The starting design is an 89-residue helical minibinder that rests against a helix of its target, an HTH cro/C1-type domain-containing protein from Pseudoalteromonas. None of the binders here has been made or tested, so all structures and binding effects are predictions.

Target sequence: MKDNFINRRKAASRYATELRLRYRYLRKVQGLTQAQLGELIGVDQATISNFESGRTVMSIMQAYEMALILDGASAKGVITERVLASK

Starting binder: SKRKELIKKLVKFLNAKDKVIEELLKKEKLSDETLYKIHSYLNSKISTVESVISEISGSASKEEIEALEKLLPKLEKNMKKLEKIIRKQ

A model of the two together, with the target as the first chain:
Amino acid sequence: MKDNFINRRKAASRYATELRLRYRYLRKVQGLTQAQLGELIGVDQATISNFESGRTVMSIMQAYEMALILDGASAKGVITERVLASK
Amino acid sequence: SKRKELIKKLVKFLNAKDKVIEELLKKEKLSDETLYKIHSYLNSKISTVESVISEISGSASKEEIEALEKLLPKLEKNMKKLEKIIRKQ
């Protein structure tokens, strides 16, 4: 490969897209609206909408908060009370 | 050799599920689960090819590197098709 810098940028873009698709899927499975997820991480609905559509890229801190809320069972074994109640 | 075994495993991995993926990419809409799984799968294939090229680059012949690099265009084309579907949804 000629340009390791370009390849790293492409891989990072794919990683960001994968997180976006994963968290959009997990949000819907857990029955959360964009507004409800936004409230949990301290942003408005529009911020979640822009992230899920790909118009913006979430910060590292926002992605980590998303992981804790939506993917926490795999990361820390913690599931929000809302997810448990909706079973 | 170790390099030939690695390349053989890679080709087998890349050929898996090709037809299923290509058929799904012809659809105009895919569920969020399907979008995530196809993207993760294609990303894994691309990353694996790039990792193998990086691993053998110091010892592999130019022909071996080019053969591996020829595997990327189809994967990247399928990834672009997927990204178009994602943007429409």
């Amino acid at each position: 490969m000629k340009d390791n810098f370009i390849n790293r940028r492409k891989a990072a873009s794919r990683y960001a897209t994968e997180l976006r698709l994963r968290y959009r899927y997990l949000r819907k499975v857990q029955g959360l609206t964009q507004a409800q997820l936004g409230e949990l991480i301290g942003v408005d609905q529009a911020t979640i909408s822009n992230f899920e559509s790909g118009r913006t890229v979430m910060s590292i801190m926002q992605a980590y908060e998303m992981a804790l809320i939506l993917d926490g069972a795999s990361a820390k074994g913690v599931i929000t009370e809302r997810v448990l109640a909706s079973k | 050799s170790k390099r030939k075994e690695l390349i053989k495993k890679l080709v087998k991995f890349l050929n898996a599920k090709d037809k299923v993926i290509e058929e799904l990419l012809k659809k105009e809409k895919l569920s969020d689960e399907t979008l995530y799984k196809i993207h993760s799968y294609l990303n894994s294939k691309i990353s694996t090819v790039e990792s193998v090229i990086s691993e053998i680059s110091g010892s592999a012949s130019k022909e071996e590197i080019e053969a591996l690099e020829k595997l990327l265009p189809k994967l990247e084309k399928n990834m672009k098709k997927l990204e178009k579907i994602i943007r429409k949804q």

The binder's third helix supplies most of the interface. At one end, Asp32 forms salt bridges with target Arg24 and Lys28, and Glu33 leans on target Tyr25. In the middle, Tyr36 and His39 meet target Leu21, as does Ile86 from the fourth helix. Farther along, Asn43, Ile46 and Glu50 gather around target Arg14. Each trial mutates the parent, meaning the best design so far.

Trial 1 combines E33P and E50Q, and computationally this binder compares unfavorably with the parent. No reliable pose emerges. Proline may disturb the helix beside target Tyr25, while glutamine lacks the charge that paired with target Arg14.

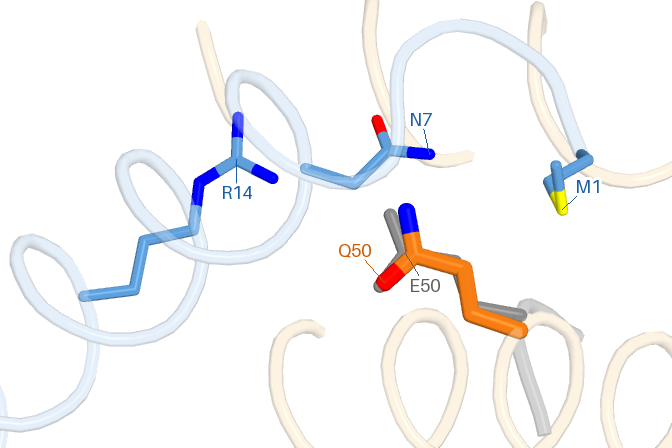
E50Q with target Met1, Asn7 and Arg14; close-ups show the old side chain in gray, the new in orange and target residues in blue. Each close-up shows one of several predicted models, with close polar atoms joined by dashes; the text goes by what most predictions agree on, which may be fewer bonds.

In trial 2, the interaction made by the D32V and H39Q variant is predicted to lose strength. Its placement is uncertain, but valine cannot keep the salt bridges to target Arg24 and Lys28, and glutamine removes a ring from the middle of the interface.

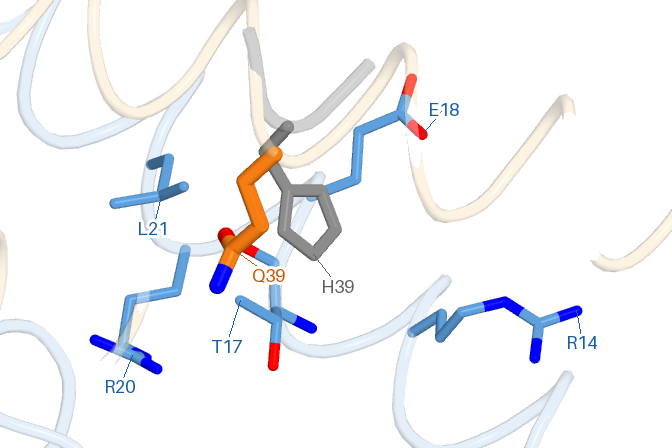
H39Q laid onto the parent's pose, with target Arg14, Thr17, Glu18, Arg20 and Leu21.

Engineered into the parent in trial 3, E50K and M79K loosen predicted binding. Binder Glu50 pairs with target Arg14 in the parent, and Met79 grazes it. Two lysines might repel that arginine, though there is no dependable pose to confirm this.

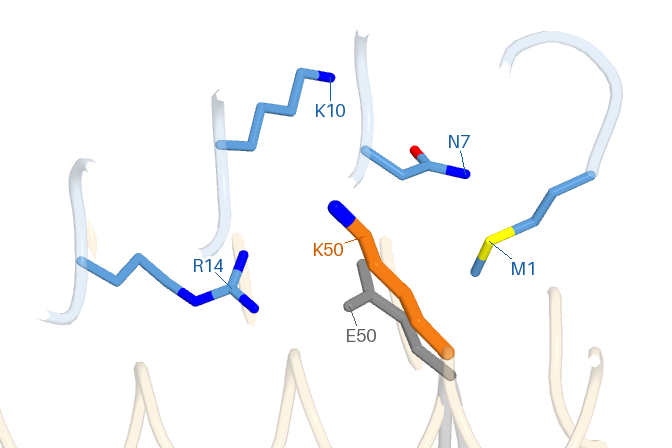
E50K laid onto the parent's pose, with target Met1, Asn7, Lys10 and Arg14.

In trial 4, H39W with N43Y is harmful to modelled binding. Binder Asn43 normally hydrogen bonds to target Arg14 and Glu18, which His39 also touches. Two larger rings may crowd this patch, although the variant's geometry is unresolved.

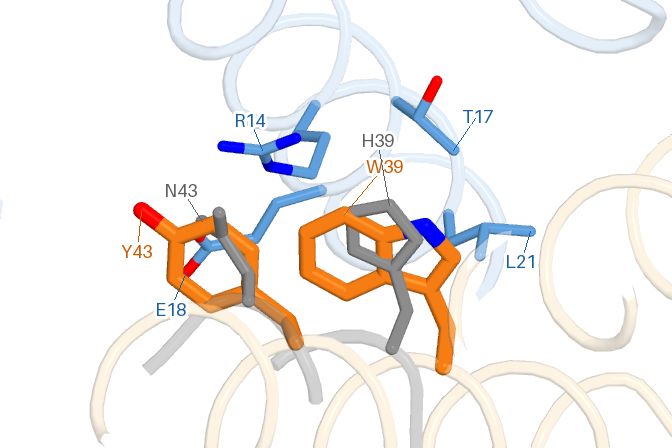
H39W and N43Y with target Arg14, Thr17, Glu18 and Leu21.

Trial 5's binder, carrying E33T and Q89N, is computed to bind less well than the parent. It has no convincing pose. Since binder Gln89 has no lasting target contact, suspicion falls on threonine, which is shorter than the glutamate beside target Tyr25 and less suited to a helix.

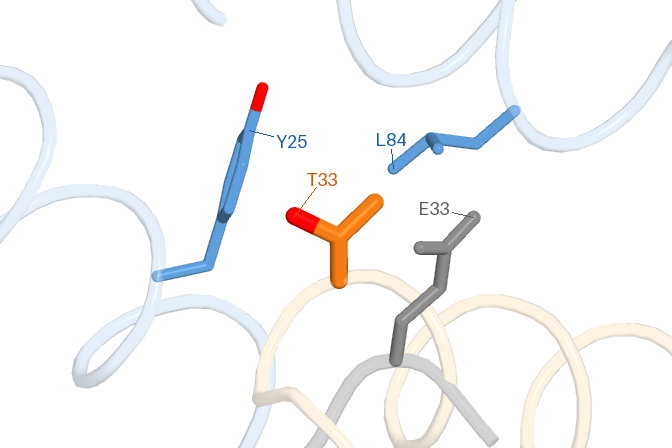
E33T with target Tyr25 and Leu84.

With E33M and E50M in trial 6, the predicted interaction weakens. Methionine could in principle lie against target Tyr25, but it cannot replace the salt bridge to target Arg14. Where the new side chains settle is unclear.

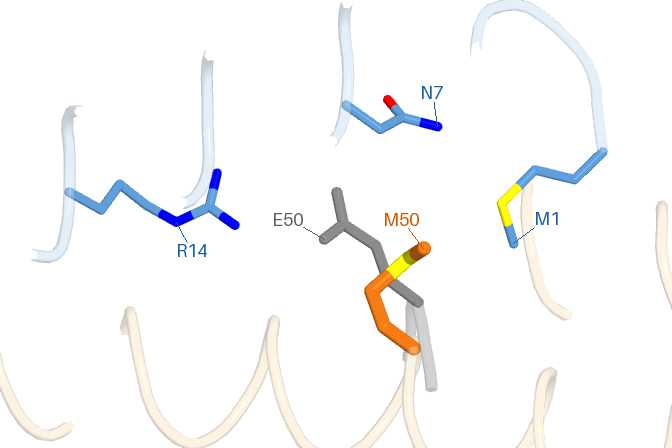
E50M with target Met1, Asn7 and Arg14.

Trial 7 introduces I86R and Q89N, which are expected to loosen binding. Arginine puts a charge where isoleucine made a hydrophobic contact with target Leu21. That is a plausible cost, but the pose is unreliable, and the loop mutation shared with trial 5 could also contribute.

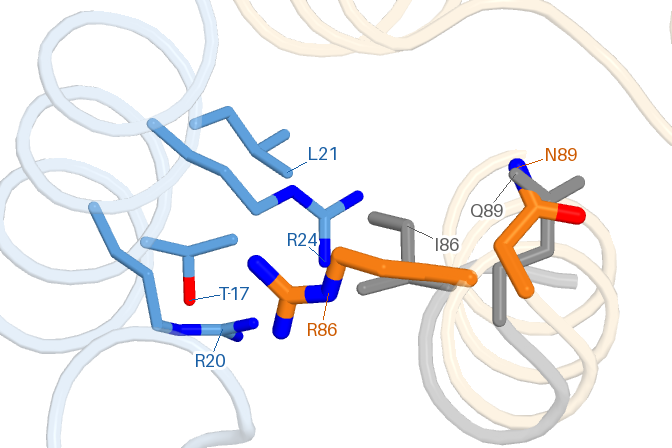
I86R and Q89N laid onto the parent's pose, with target Thr17, Arg20, Leu21 and Arg24.

In trial 8, L35I with H39Y is greatly beneficial to predicted binding. Binder Leu35 only brushes target Leu21 and Arg24, whereas isoleucine settles against that leucine. Tyrosine keeps histidine's partners, target Arg14, Thr17, Glu18 and Leu21, and the pose shifts, with binder Ser40 now meeting target Glu18. The broader ring and differently branched hydrocarbon probably fit the target helix more closely, though their contributions cannot be separated. This variant becomes the parent.

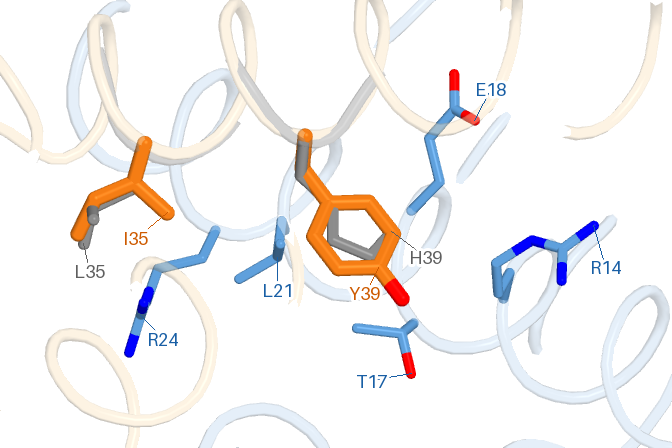
H39Y and L35I, with the old binder laid onto the new pose, beside target Arg14, Thr17, Glu18, Leu21 and Arg24.

Trial 9 pairs I46L with I86A, and computationally it binds comparably to the parent. Leucine retains the contact with target Arg14. Alanine gives up target Leu21, but in a shifted pose its backbone hydrogen bonds to target Arg24. Binder Met79 reaches target Arg14 as Tyr39 leaves it, and binder Glu83 touches target Thr17 and forms a salt bridge with target Arg20. These gains and losses may cancel.

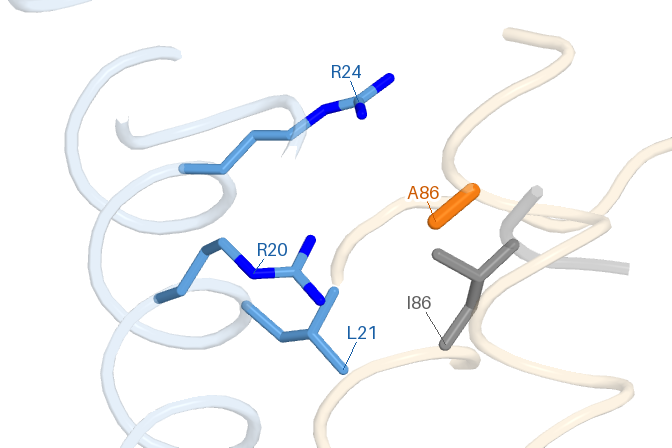
I86A with target Arg20, Leu21 and Arg24.

In trial 10, the P73A and I86A variant loses a great deal of predicted strength. The pose shifts and the contact between position 86 and target Leu21 disappears, this time with nothing in exchange. Binder position 73 has no steady target contact before or after, so any effect from it is presumably indirect, perhaps through the shape of the fourth helix.

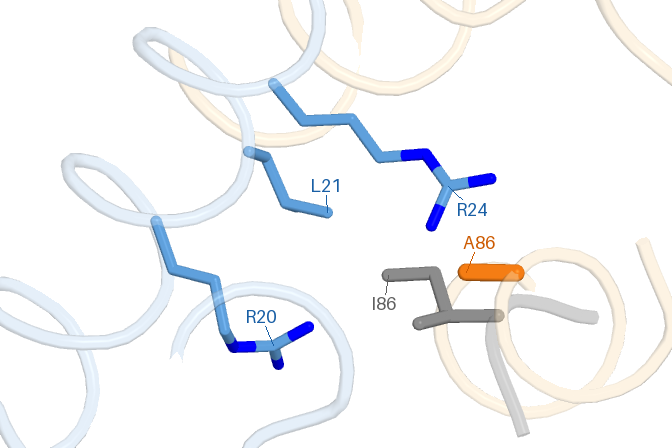
I86A beside target Arg20, Leu21 and Arg24.

Built into the parent in trial 11, S51N and I86A preserve modelled binding. Binder position 51 stays out of the interface, while the rearrangement from trial 9 returns, including the backbone hydrogen bond to target Arg24. Losing binder Ile86 thus seems tolerable when other contacts compensate. The parent is unchanged.

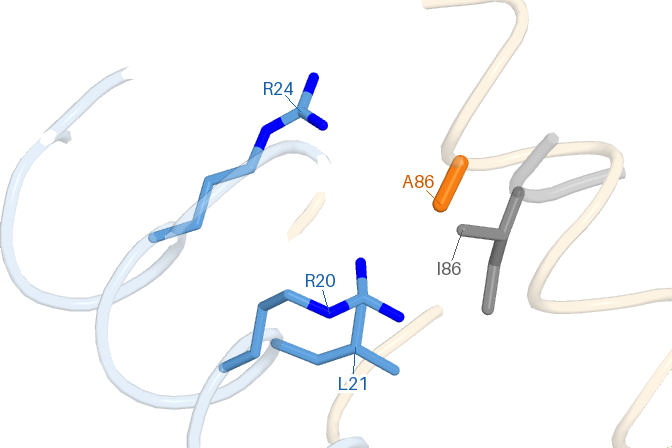
I86A near target Arg20, Leu21 and Arg24.

In trial 12, I38T with R87D benefits predicted binding. Neither position touches the target consistently, before or after, so the contacts do not explain the gain. Both mutations join L35I and H39Y in the new parent.

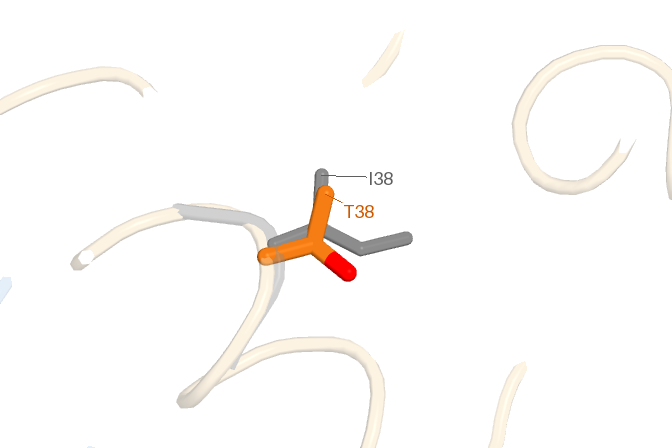
I38T, with no target residue close enough to draw.

Trial 13's binder carries L14V and S47D and is computed to bind less favorably than the parent. Serine's faint contact with target Arg14 vanishes with aspartate. That arginine trades binder Asn43 and Ile46 for binder Glu76, Met79 and Glu83, apparently a poor exchange. Shortening the binder's own Leu14, outside the interface, might alter its internal packing.

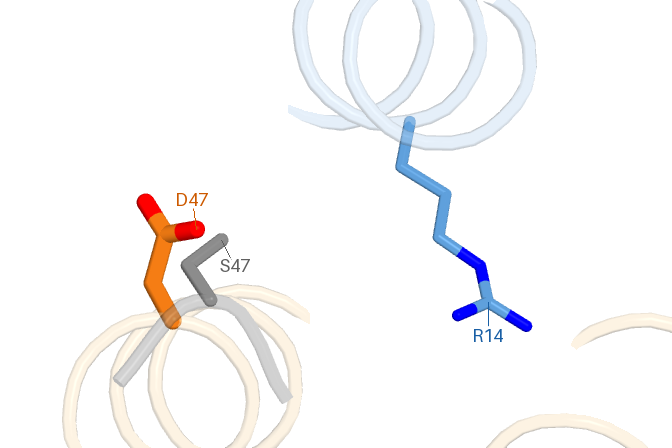
S47D with target Arg14.

With S47D and S51N in trial 14, the interaction keeps the parent's predicted strength. Here the aspartate does form a salt bridge with target Arg14, while the asparagine makes no lasting contact. Another acid may add little where binder Glu50 already supplies one. The result also points toward L14V as the problem in trial 13, without isolating it. The parent stays.

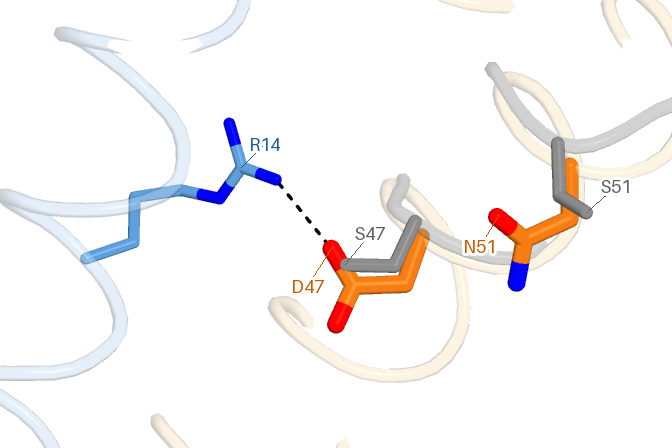
S47D and S51N with target Arg14.

Trial 15 installs I35L and Y39H, which loosen predicted binding. Leucine again only skims target Leu21 and Arg24, and histidine touches the same residues as tyrosine. Reversing trial 8 supports the value of that pair, though it does not show which member matters more.

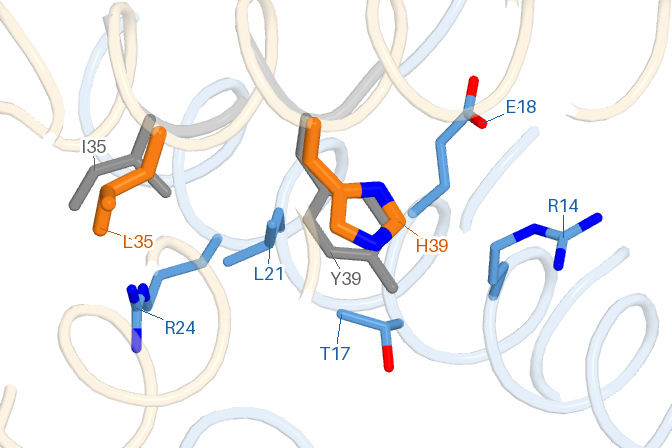
Y39H and I35L with target Arg14, Thr17, Glu18, Leu21 and Arg24.

In trial 16, E33D with E50L harms computed binding. Aspartate still reaches target Tyr25, although binder Asp32 no longer does. Leucine forfeits the salt bridge to target Arg14, which leaves binder Asn43 for binder Glu76, Met79 and Glu83. As in trial 13, these new partners seem not to repay the loss.

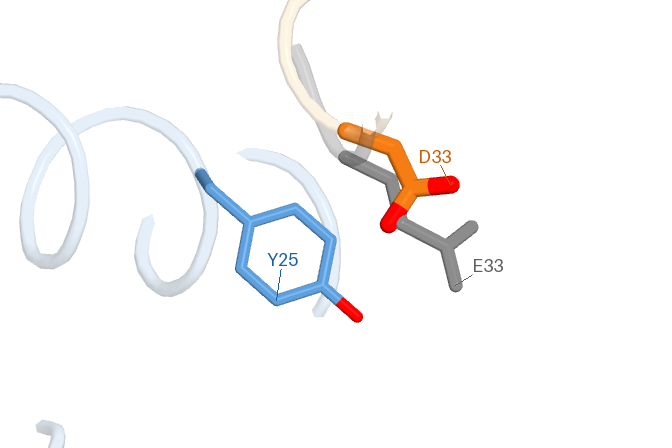
E33D with target Tyr25.

Trial 17 combines I35A and Y36L, and computationally it binds far less well than the parent. Alanine loses hold of target Leu21. Leucine keeps target Leu21 and Arg22 but lacks tyrosine's hydrogen bond to the latter and its reach to target Glu18 and Tyr25. Binder Ser40 also parts from target Glu18. New contacts with target Lys10, Arg14 and Arg20 apparently cannot make up for a thinner center.

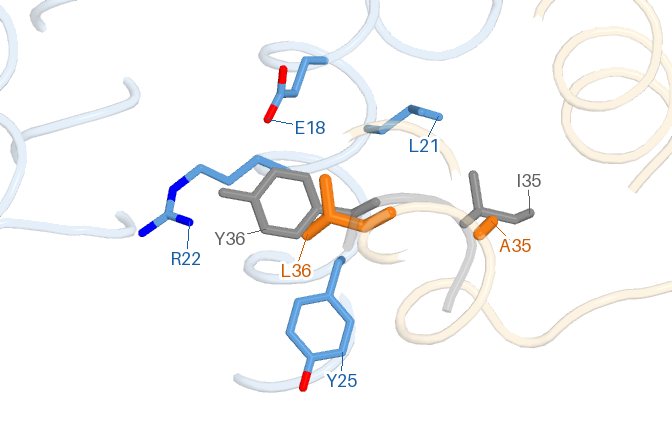
Y36L and I35A with target Glu18, Leu21, Arg22 and Tyr25.

In trial 18, the D32E and K37E variant loses predicted strength. Binder Glu32 keeps all of aspartate's partners, including both salt bridges, and position 37 loses only a glancing touch on target Tyr25. The contacts offer no clear explanation.

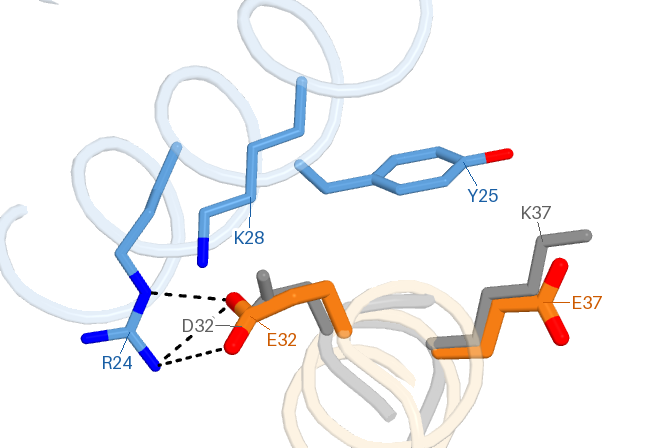
D32E and K37E with target Arg24, Tyr25 and Lys28.

The best design is the one from trial 12, carrying L35I, I38T, H39Y and R87D. It is predicted to bind far better than the start, and its interface is modelled with confidence.

Final binder: SKRKELIKKLVKFLNAKDKVIEELLKKEKLSDETIYKTYSYLNSKISTVESVISEISGSASKEEIEALEKLLPKLEKNMKKLEKIIDKQ

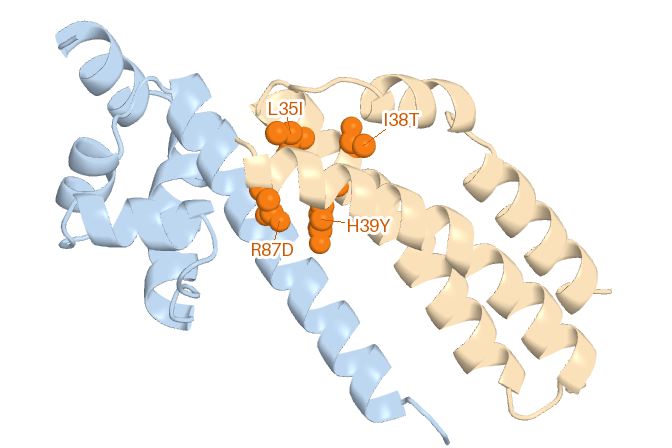
The final complex, with the target in pale blue, the binder in pale orange and side chains that differ from the start as orange spheres.

Against this target, the predictions favor a helix with a closely packed center and acidic ends. In the center, binder Ile35, Tyr36, Tyr39 and Ile86 surround target Leu21, with the tyrosines spreading onto neighboring residues and Tyr36 hydrogen bonding to target Arg22. Small polar side chains, binder Ser40 and Asn43, hydrogen bond to target Glu18. At one end, binder Asp32 pairs with target Arg24 and Lys28 while Glu33 rests on target Tyr25. At the other, binder Asn43, Ile46 and Glu50 hold target Arg14. Binder Thr38 and Asp87 are favored together, for reasons the contacts leave open.

The predictions discourage shrinking binder positions 35 and 36, putting tryptophan at 39 alongside tyrosine at 43, removing the acids at 32 or 50, and placing arginine at 86. Each warning comes from paired mutations, so individual blame is uncertain. Extra salt bridges are no guarantee of better predicted binding, and the safer course is to preserve the packing around target Leu21.